Side-chain swaps in a nanobody designed against RPB4

The target is DNA-directed RNA polymerase II subunit RPB4.

Target sequence: MIFLVEFENSETLLNSEVHMLLEHRKQQNESAEEEQELSEVFMKTLNYTSRFSRFKNRETIASVRSLLLQKKFHRFELACLANLCPETADEGKALIPSLEGRFEEEELQQILDAIQTKRSFQ

Starting nanobody, numbered sequentially rather than by an antibody scheme: DVQLVESGGGVVQPGGSLRLSCVASGYDVSFLLMGWYRQAPGKEREKVAHIRFTGRTNYADSAKGRFTISRDESKNTVYLQMNSLRPEDTAAYYCRAGDYLTGEEYWGQGTLVTVSS

Structure prediction before any mutation:
């Protein structure tokens, strides 16, 4: 197995993105003439990512990533915000403590509202 | 099983352009890590560009500003648009695919690009 380290260093995949990869593999397996049994780890991961997936398509995810990259979030905060999609600034700070004191509450709320708006149009 | 077939190589003069194509079968290119590598005579194979599942791209320093990697999901094809070609770009160009879930990698047969006056 060879996986290029430079790919891993540049971007964390979101739960929604992992779910899309796993779902695509499952669909390919189901459409194959000789369906293979998927591992227990594969199925548990698929179910987890399905339960916590916040986005339906890569275009919406890209739009959210672009929005968040324009702000002064750390990379892990961007991933957490996109994975959790908190509805209020208070919820966001409770879930992601590193946000405390780095954004005005109204500014953070506006960012979170923008994410919810993008989710509603997907 | 993923199979990759490159095309679009040829002979061009310095400053010219070429577009390489990599047609894939066996899997959707938009769900793979796709890339272009090249190997000049007597040199090691080197990365030129890649495009991730997320759509984000990365380029070797030698390609930045001149080459563009893209994909067309409807044709299951990945492209390398090469502009402002130089004699140093002369190489065999290979398409590479990587499976995010298994780590397996696949290579095409390559297509030759020659840049000479």
């Amino acid at each position: 197995m060879i996986f290029l380290v430079e790919f891993e260093n540049s971007e964390t995949l979101l739960n929604s993105e992992v779910h899309m990869l796993l779902e695509h593999r499952k669909q390919q397996n189901e459409s194959a003439e000789e369906e293979q049994e998927l591992s227990e780890v594969f199925m548990k991961t698929l179910n987890y990512t399905s339960r916590f997936s916040r986005f339906k398509n890569r275009e919406t995810i890209a739009s959210v990533r672009s929005l968040l990259l324009q702000k002064k979030f750390h990379r892990f905060e961007l991933a957490c915000l996109a994975n959790l999609c908190p509805e209020t600034a208070d919820e966001g700070k409770a879930l992601i403590p590193s946000l405390e004191g780095r954004f005005e509450e109204e500014e953070l709320q506006q960012i979170l509202d923008a994410i919810q708006t993008k989710r509603s149009f997907q | 099983d993923v199979q990759l077939v490159e095309s679009g190589g040829g002979v061009v003069q310095p400053g010219g352009s070429l577009r390489l194509s990599c047609v894939a079968s066996g899997y959707d290119v938009s769900f793979l890590l796709m890339g272009w590598y090249r190997q000049a005579p007597g040199k090691e194979r080197e990365k030129v560009a890649h495009i991730r599942f997320t759509g984000r791209t990365n380029y070797a320093d030698s390609a930045k500003g001149r080459f563009t990697i893209s994909r067309d999901e409807s044709k299951n094809t990945v492209y390398l648009q090469m502009n402002s070609l130089r004699p140093e770009d002369t190489a065999a160009y290979y398409c590479r695919a990587g499976d995010y879930l298994t780590g397996e990698e696949y290579w095409g047969q390559g297509t030759l690009v020659t840049v000479s006056s």

All structures here are computed, and every effect on binding is a prediction drawn from them, not a measurement.

The first variant is F31→Y, in the binder's CDR1, where the phenylalanine lies against target M20, L21, H24 and R58. The predicted effect on RPB4 binding is negligible, and the starting sequence remains the working design. The tyrosine keeps all of these partners except M20. Elsewhere, binder Y27 loses a hydrogen bond to target H24, while binder L33 and E105 gain contacts near the target's N-terminus. The ring probably does the same job with or without a hydroxyl.

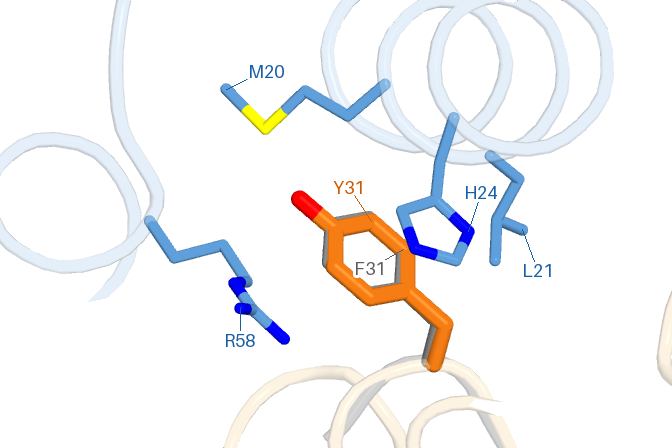
F31→Y beside target M20, L21, H24 and R58, with the old side chain in gray, the new one in orange and target residues in blue. Throughout, dashed lines are the polar contacts of just the one model drawn; the description keeps to bonds found in a majority of the models.

Y27→R + L101→P alters CDR1 and CDR3 together. Binder Y27 hydrogen-bonds to target H24 and R25 and also touches Q28, while binder L101 rests on target L21, L22 and R25. The pair likely makes the nanobody a much looser binder than the working design, and is dropped. No reliable bound arrangement emerges. Arginine would bring a positive charge near target R25, and proline would remove hydrophobic bulk and constrain the loop, so either swap could be responsible.

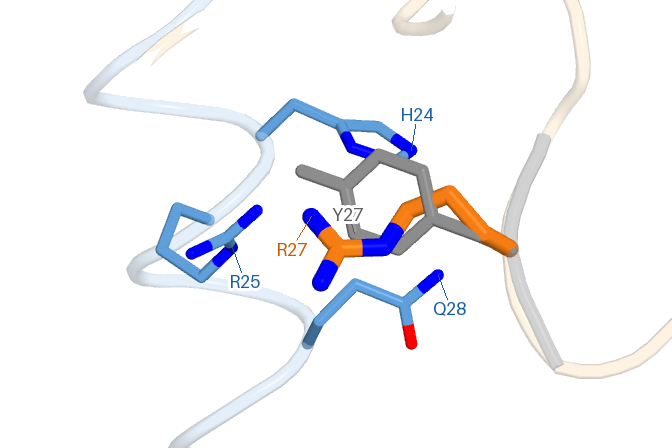
Y27→R, overlaid on the earlier design's pose, with target H24, R25 and Q28.

F31→L replaces the ring that meets target M20, L21, H24 and R58 with a branched aliphatic group. This variant behaves in the model as a severely compromised binder, so F31 stays. The nanobody can no longer be placed on the target with confidence. Since tyrosine is tolerated, the position appears to need a flat aromatic ring, which leucine's hydrophobicity does not replace.

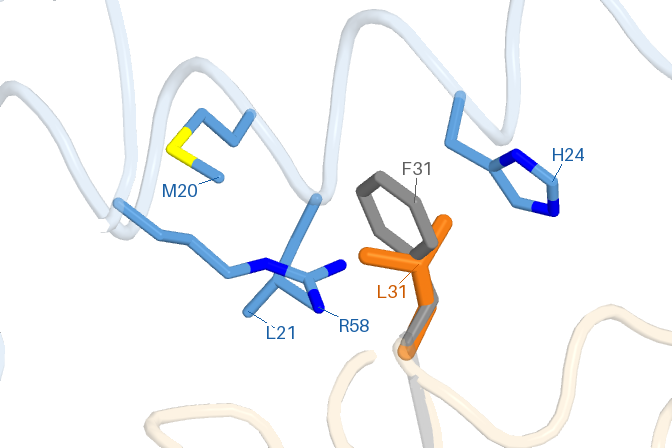
F31→L with target M20, L21, H24 and R58.

In D28→R + F53→Y, the original CDR1 aspartate only grazes target H24. The CDR2 phenylalanine sits among target E17, M20, L21 and R58, and its backbone hydrogen-bonds to that arginine. Predicted binding is greatly diminished, and neither swap is kept. The complex is too uncertain for its contacts to be read. A charge reversal near a target surface bearing R25 and R58 may be repulsive, or the added hydroxyl may fit poorly; this variant cannot separate the two.

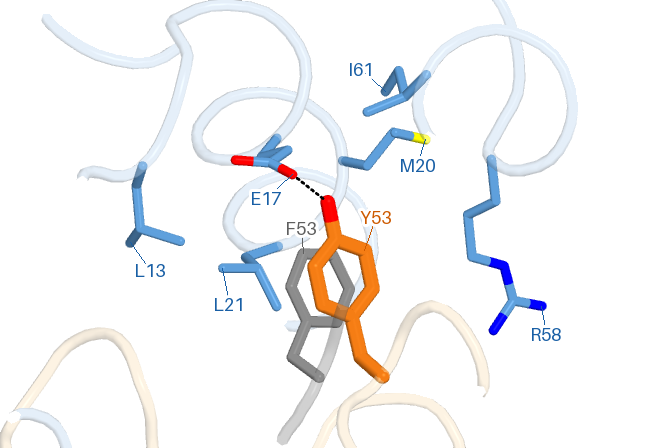
F53→Y with target L13, E17, M20, L21, R58 and I61.

D28→P changes only the aspartate at the edge of target H24. The computed effect on binding is unfavorable, and D28 is retained. Proline makes fuller contact with H24, and binder T54 reaches target E17, but binder F31 comes away from target L21. A plausible reading is that proline's restricted backbone disturbs how CDR1 presents its other side chains.

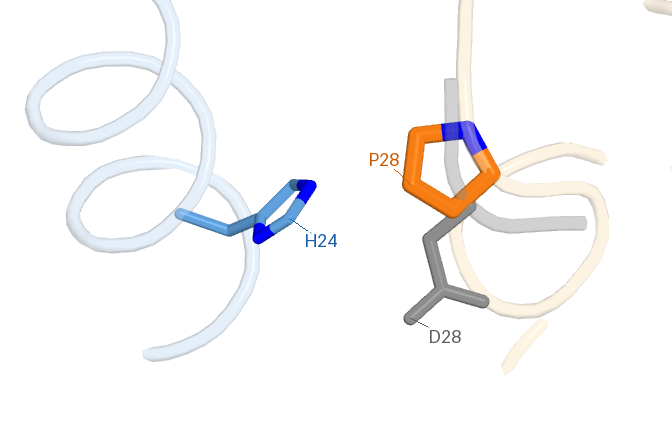
D28→P with target H24.

T54→L, in CDR2, replaces a threonine that touches and hydrogen-bonds to target E11. The swap likely makes the nanobody a tighter binder, and it enters the working design. Leucine leaves E11 and lies against target E17, R58 and I61. The hydrogen bonds from binder S30 and the F53 backbone to target R58 disappear in this model. Burying a nonpolar side chain against the isoleucine and the aliphatic stems of two charged residues seems to outweigh the lost polar contacts.

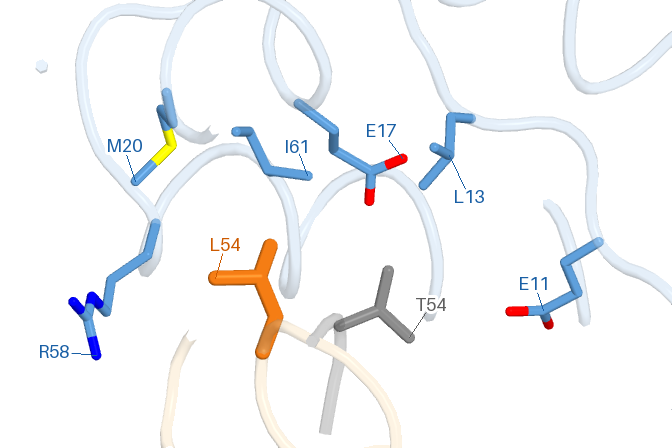
T54→L with target E11, L13, E17, M20, R58 and I61.

R52→T shortens a nearby CDR2 residue that, in the working design, forms a salt bridge with target E11. The variant is modelled as an improved binder and is carried forward. Threonine contacts target F7. Binder S30 regains its backbone hydrogen bond to target R58, binder F31 also meets that arginine, and binder Y37 in the framework reaches target F3, although binder F53 loses target M20. The smaller residue may let the surfaces settle together, and an exposed salt bridge is often worth little because water competes for both charges.

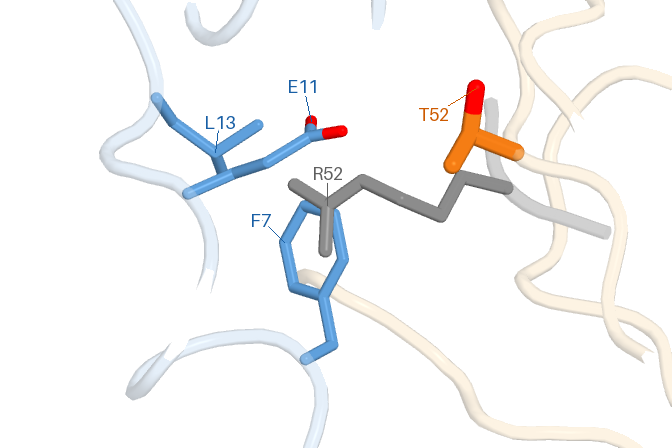
R52→T with target F7, E11 and L13.

F31→Y + F53→N changes two binder rings flanking target R58. At this stage F31 touches target H24 and R58, and F53 touches target E17, L21 and R58. Binding is predicted to be preserved, and the working design is unchanged. Y31 covers target M20, L21 and H24 and hydrogen-bonds to R58. N53 keeps the backbone bond to target R58, touches M20 and adds a hydrogen bond to E17. These polar contacts, with some new packing by binder L54 and Y100, may offset the missing ring and a lost salt bridge between binder K47 and target E6.

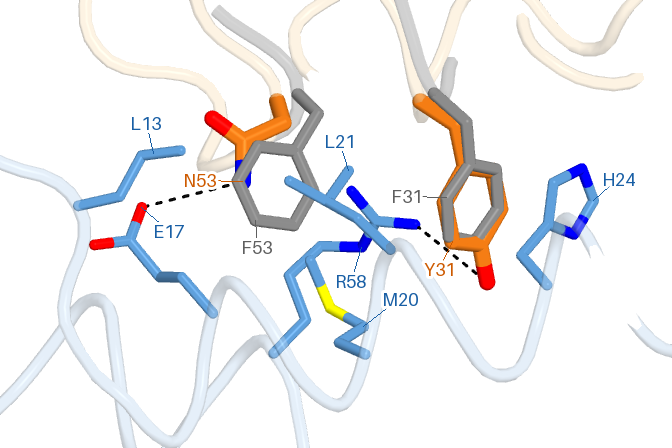
F31→Y + F53→N with target L13, E17, M20, L21, H24 and R58.

F31→Y is next made alone in the design carrying T52 and L54, where the phenylalanine meets target H24 and R58. No appreciable effect on binding is predicted, and the swap is not adopted. Tyrosine holds both contacts and adds target L21, while binder S30 gains a further hydrogen bond to target R58. Comparison with the preceding variant suggests that F53→N is itself roughly neutral, at least alongside Y31.

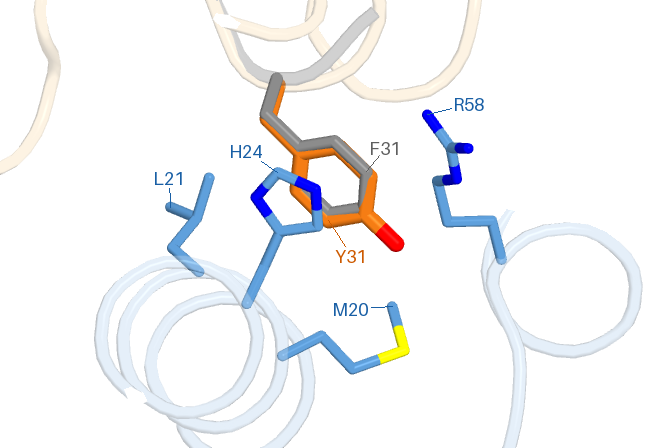
F31→Y with target M20, L21, H24 and R58.

Y100→W enlarges a CDR3 residue that lies against target F7 and L21. It likely makes the nanobody a far looser binder than the working design, which keeps Y100. Tryptophan retains both partners and adds target L13, while binder D28 loses its packing against target H24 and binder E105 against target L4. These modest changes do not explain so large a drop, though the indole may be too bulky for the site.

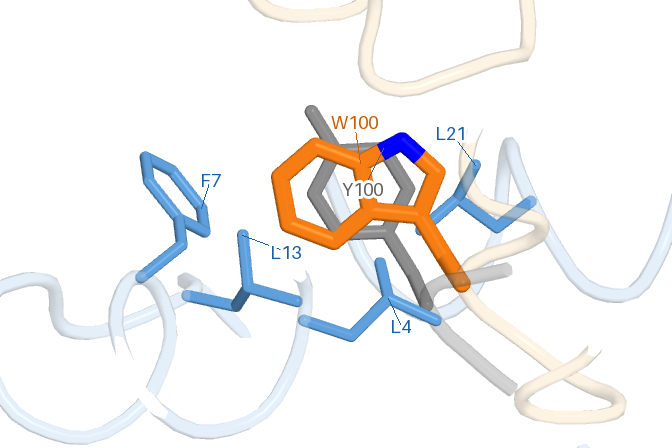
Y100→W with target L4, F7, L13 and L21.

R56→K exchanges one basic side chain for another in CDR2, where the arginine forms a salt bridge with target E11. In the model this variant behaves as a binder equivalent to the working design, and R56 stays. Lysine only brushes target E11 and L69. The bridge is lost without evident cost, which suggests that it contributes little.

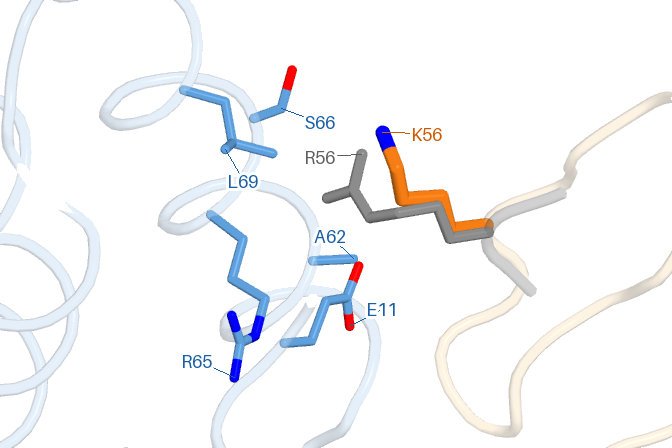
R56→K with target E11, A62, R65, S66 and L69.

L101→F puts a ring in place of the CDR3 leucine seated on target L21, L22 and R25. Computed binding is sharply diminished, and the swap is discarded. The model yields no dependable placement of the nanobody. Both residues are hydrophobic, so this patch of target helix probably selects for leucine's size and shape.

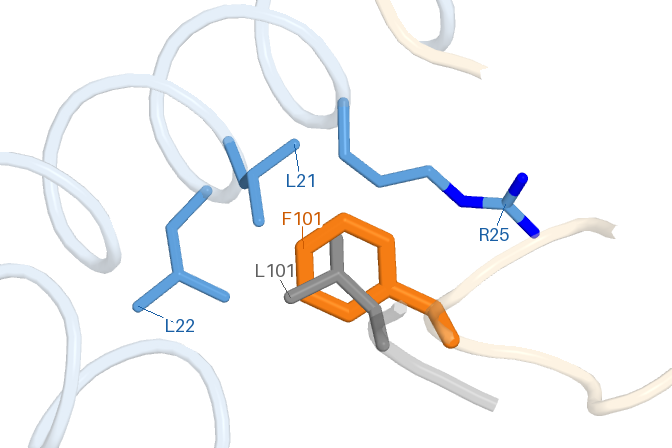
L101→F with target L21, L22 and R25.

S30→G + G103→K removes a side chain from CDR1 and adds one to CDR3. Binder S30 hydrogen-bonds through its backbone to target R58, and binder G103 has only marginal contact with target L4. The predicted effect on binding is favorable, and both swaps join the working design. G30 keeps the backbone bond, while K103 lies along target L4 and forms a salt bridge with target E8. Binder Y27 also gains a hydrogen bond to the backbone of target R25. Lysine's nonpolar stem and charged tip suit a leucine next to a glutamate, but neither swap is tested alone, so the gain belongs to the pair.

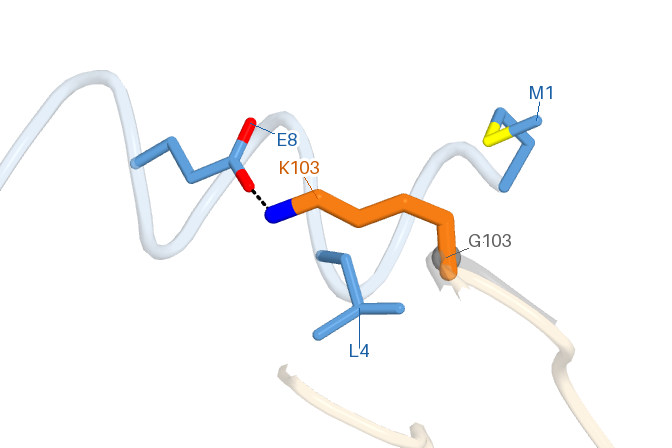
G103→K with target M1, L4 and E8.

L101→K introduces a charge where the binder's leucine covers target L21, L22 and R25. The result is expected to be a much looser binder, and L101 is kept. Lysine touches target L22 and F42 but leaves L21 and R25, and binder Y27 loses its bond to the backbone of target R25. An amine is probably ill suited to a site made of two leucines and an arginine. Together with the phenylalanine result, this points to a need for a compact, nonpolar side chain.

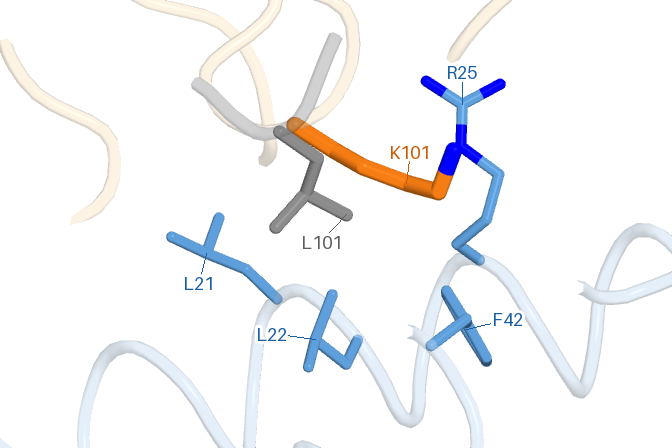
L101→K with target L21, L22, R25 and F42.

In D28→E + G98→D, the binder's original aspartate touches and hydrogen-bonds to target H24, and its CDR3 glycine just reaches target F3 and L4. The variant is modelled as a compromised binder and is set aside. E28 reproduces the contacts with H24, whereas D98 finds no stable partner. Binder Y100 gains target L4, but binder E105 loses its packing against target M1 and F3 and its bond to the L4 backbone. An extra acid in CDR3 may displace E105, although a cost from E28 cannot be excluded.

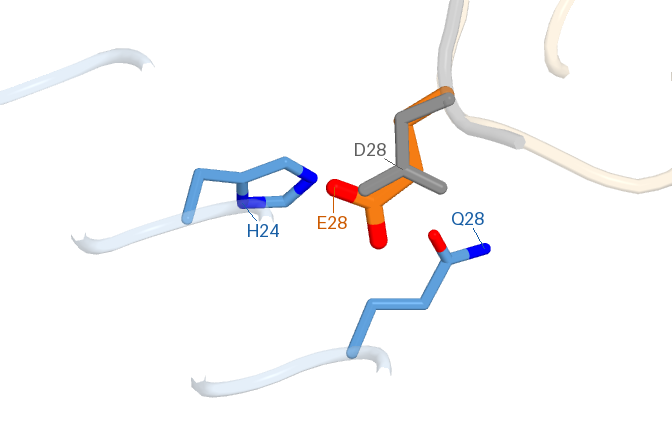
D28→E with target H24 and Q28.

G98→V + Y100→F alters two CDR3 residues, the glycine skirting target F3 and L4 and the tyrosine against target F7 and L21. Predicted binding is strongly diminished, and the working design stands. V98 touches target F7, and F100 touches target F7, L13 and L21, but the nanobody shifts on the target. Binder L33 loses target F3 and L4, and binder F31 trades target R58 for L21. A branched residue may distort the loop where glycine fits, or the tyrosine hydroxyl may matter; the two effects are not separated.

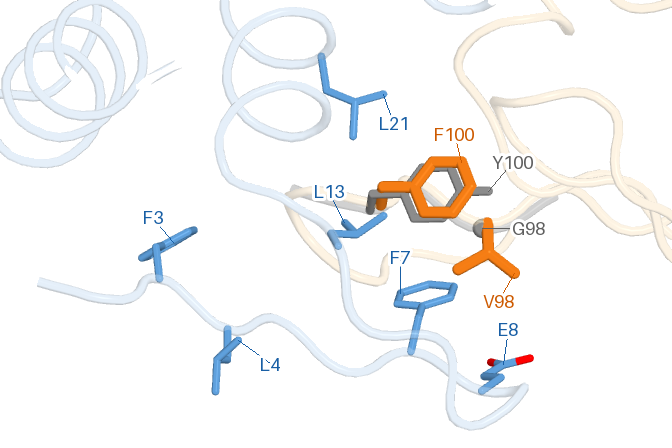
G98→V + Y100→F with target F3, L4, F7, E8, L13 and L21.

F31→H places a smaller, more polar ring where the binder's phenylalanine touches target H24 and R58. The computed effect on binding is essentially nil, and F31 remains. Histidine contacts target L21 and H24, and binder F53 regains target M20. With histidine and tyrosine both accepted and leucine not, a planar ring appears to matter more here than hydrophobicity.

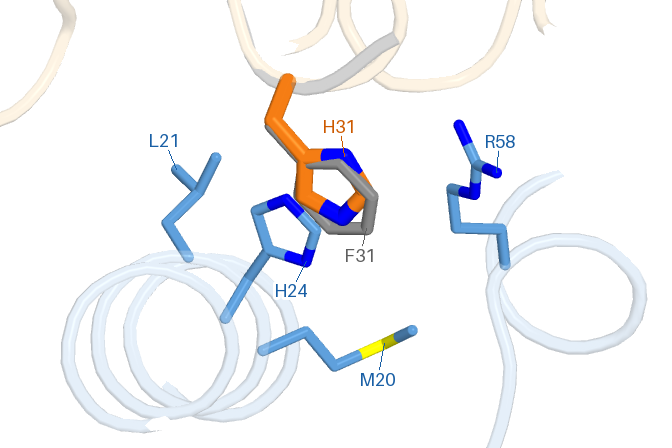
F31→H with target M20, L21, H24 and R58.

L33→F enlarges the CDR1 leucine that now sits among target F3, L4 and F7. The swap likely loosens binding relative to the working design and is not kept. Phenylalanine holds target F3 and F7 but loses L4. Binder H50 and T52 come away from target F3 and F7, respectively, and binder E105 loses its bond to the backbone of target L4. The larger side chain may prop its neighbors off this helix.

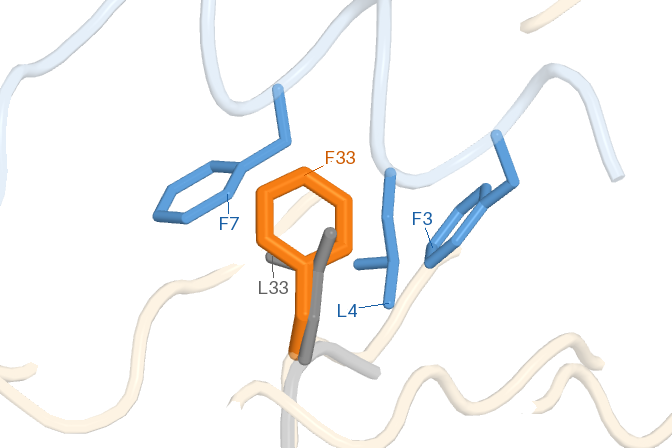
L33→F with target F3, L4 and F7.

L33→Y puts a hydroxyl-bearing ring in place of the same leucine, against target F3, L4 and F7. This variant behaves in the model as a compromised binder, and L33 stays. Tyrosine also loses target L4. Binder H50 leaves target F3, binder K103 loses its salt bridge with target E8, and binder E105 loses its bond to the backbone of target M1. The similar outcomes for both rings suggest that bulk is the difficulty.

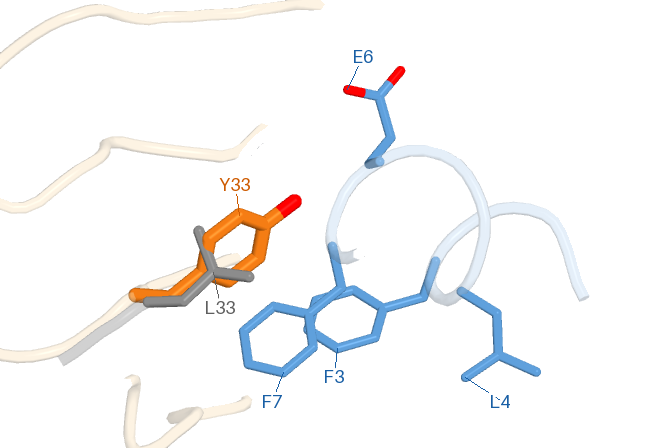
L33→Y with target F3, L4, E6 and F7.

The best design overall carries S30→G + R52→T + T54→L + G103→K. It is predicted to bind far better than the starting nanobody, and its interface is modelled with confidence.

Final sequence: DVQLVESGGGVVQPGGSLRLSCVASGYDVGFLLMGWYRQAPGKEREKVAHITFLGRTNYADSAKGRFTISRDESKNTVYLQMNSLRPEDTAAYYCRAGDYLTKEEYWGQGTLVTVSS

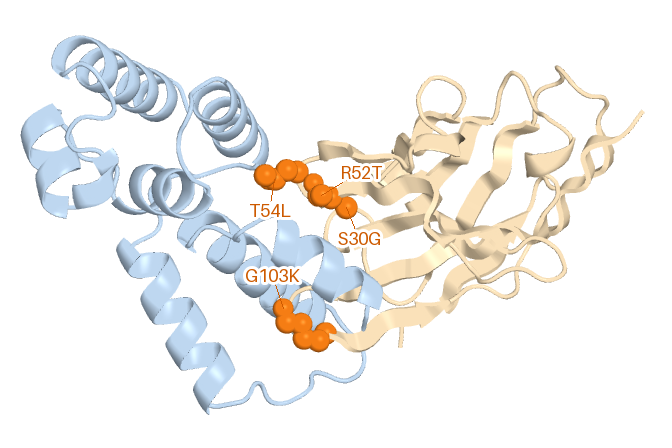
The final complex, with the target in pale blue, the binder in pale orange and the side chains that differ from the start as orange spheres.

The predictions favor a binder that covers RPB4's hydrophobic helical surfaces with closely sized side chains. Against target L21, L22, H24 and R25, they favor leucine at binder position 101 and a flat ring at 31, whether phenylalanine, tyrosine or histidine. Binder Y27 and D99 add polar contacts to target R25, though neither is tested alone. Against target F3, L4 and F7, the preferred binder residues are leucine at 33, threonine over arginine at 52, and tyrosine at 100, with E105 hydrogen-bonding to the target's N-terminal backbone. Leucine at binder position 54 extends the packing toward target R58 and I61, and lysine at 103, favored together with glycine at 30, reaches target L4 and E8.

Polar contacts with target E11 appear dispensable, and binder position 53 accepts asparagine alongside Y31. Within the binder, the predictions disfavor aromatic bulk at 33 or 101, tryptophan at 100, lysine at 101, leucine at 31 and proline at 28. Glycine at 98 is also best left in place, although that evidence comes only from paired swaps.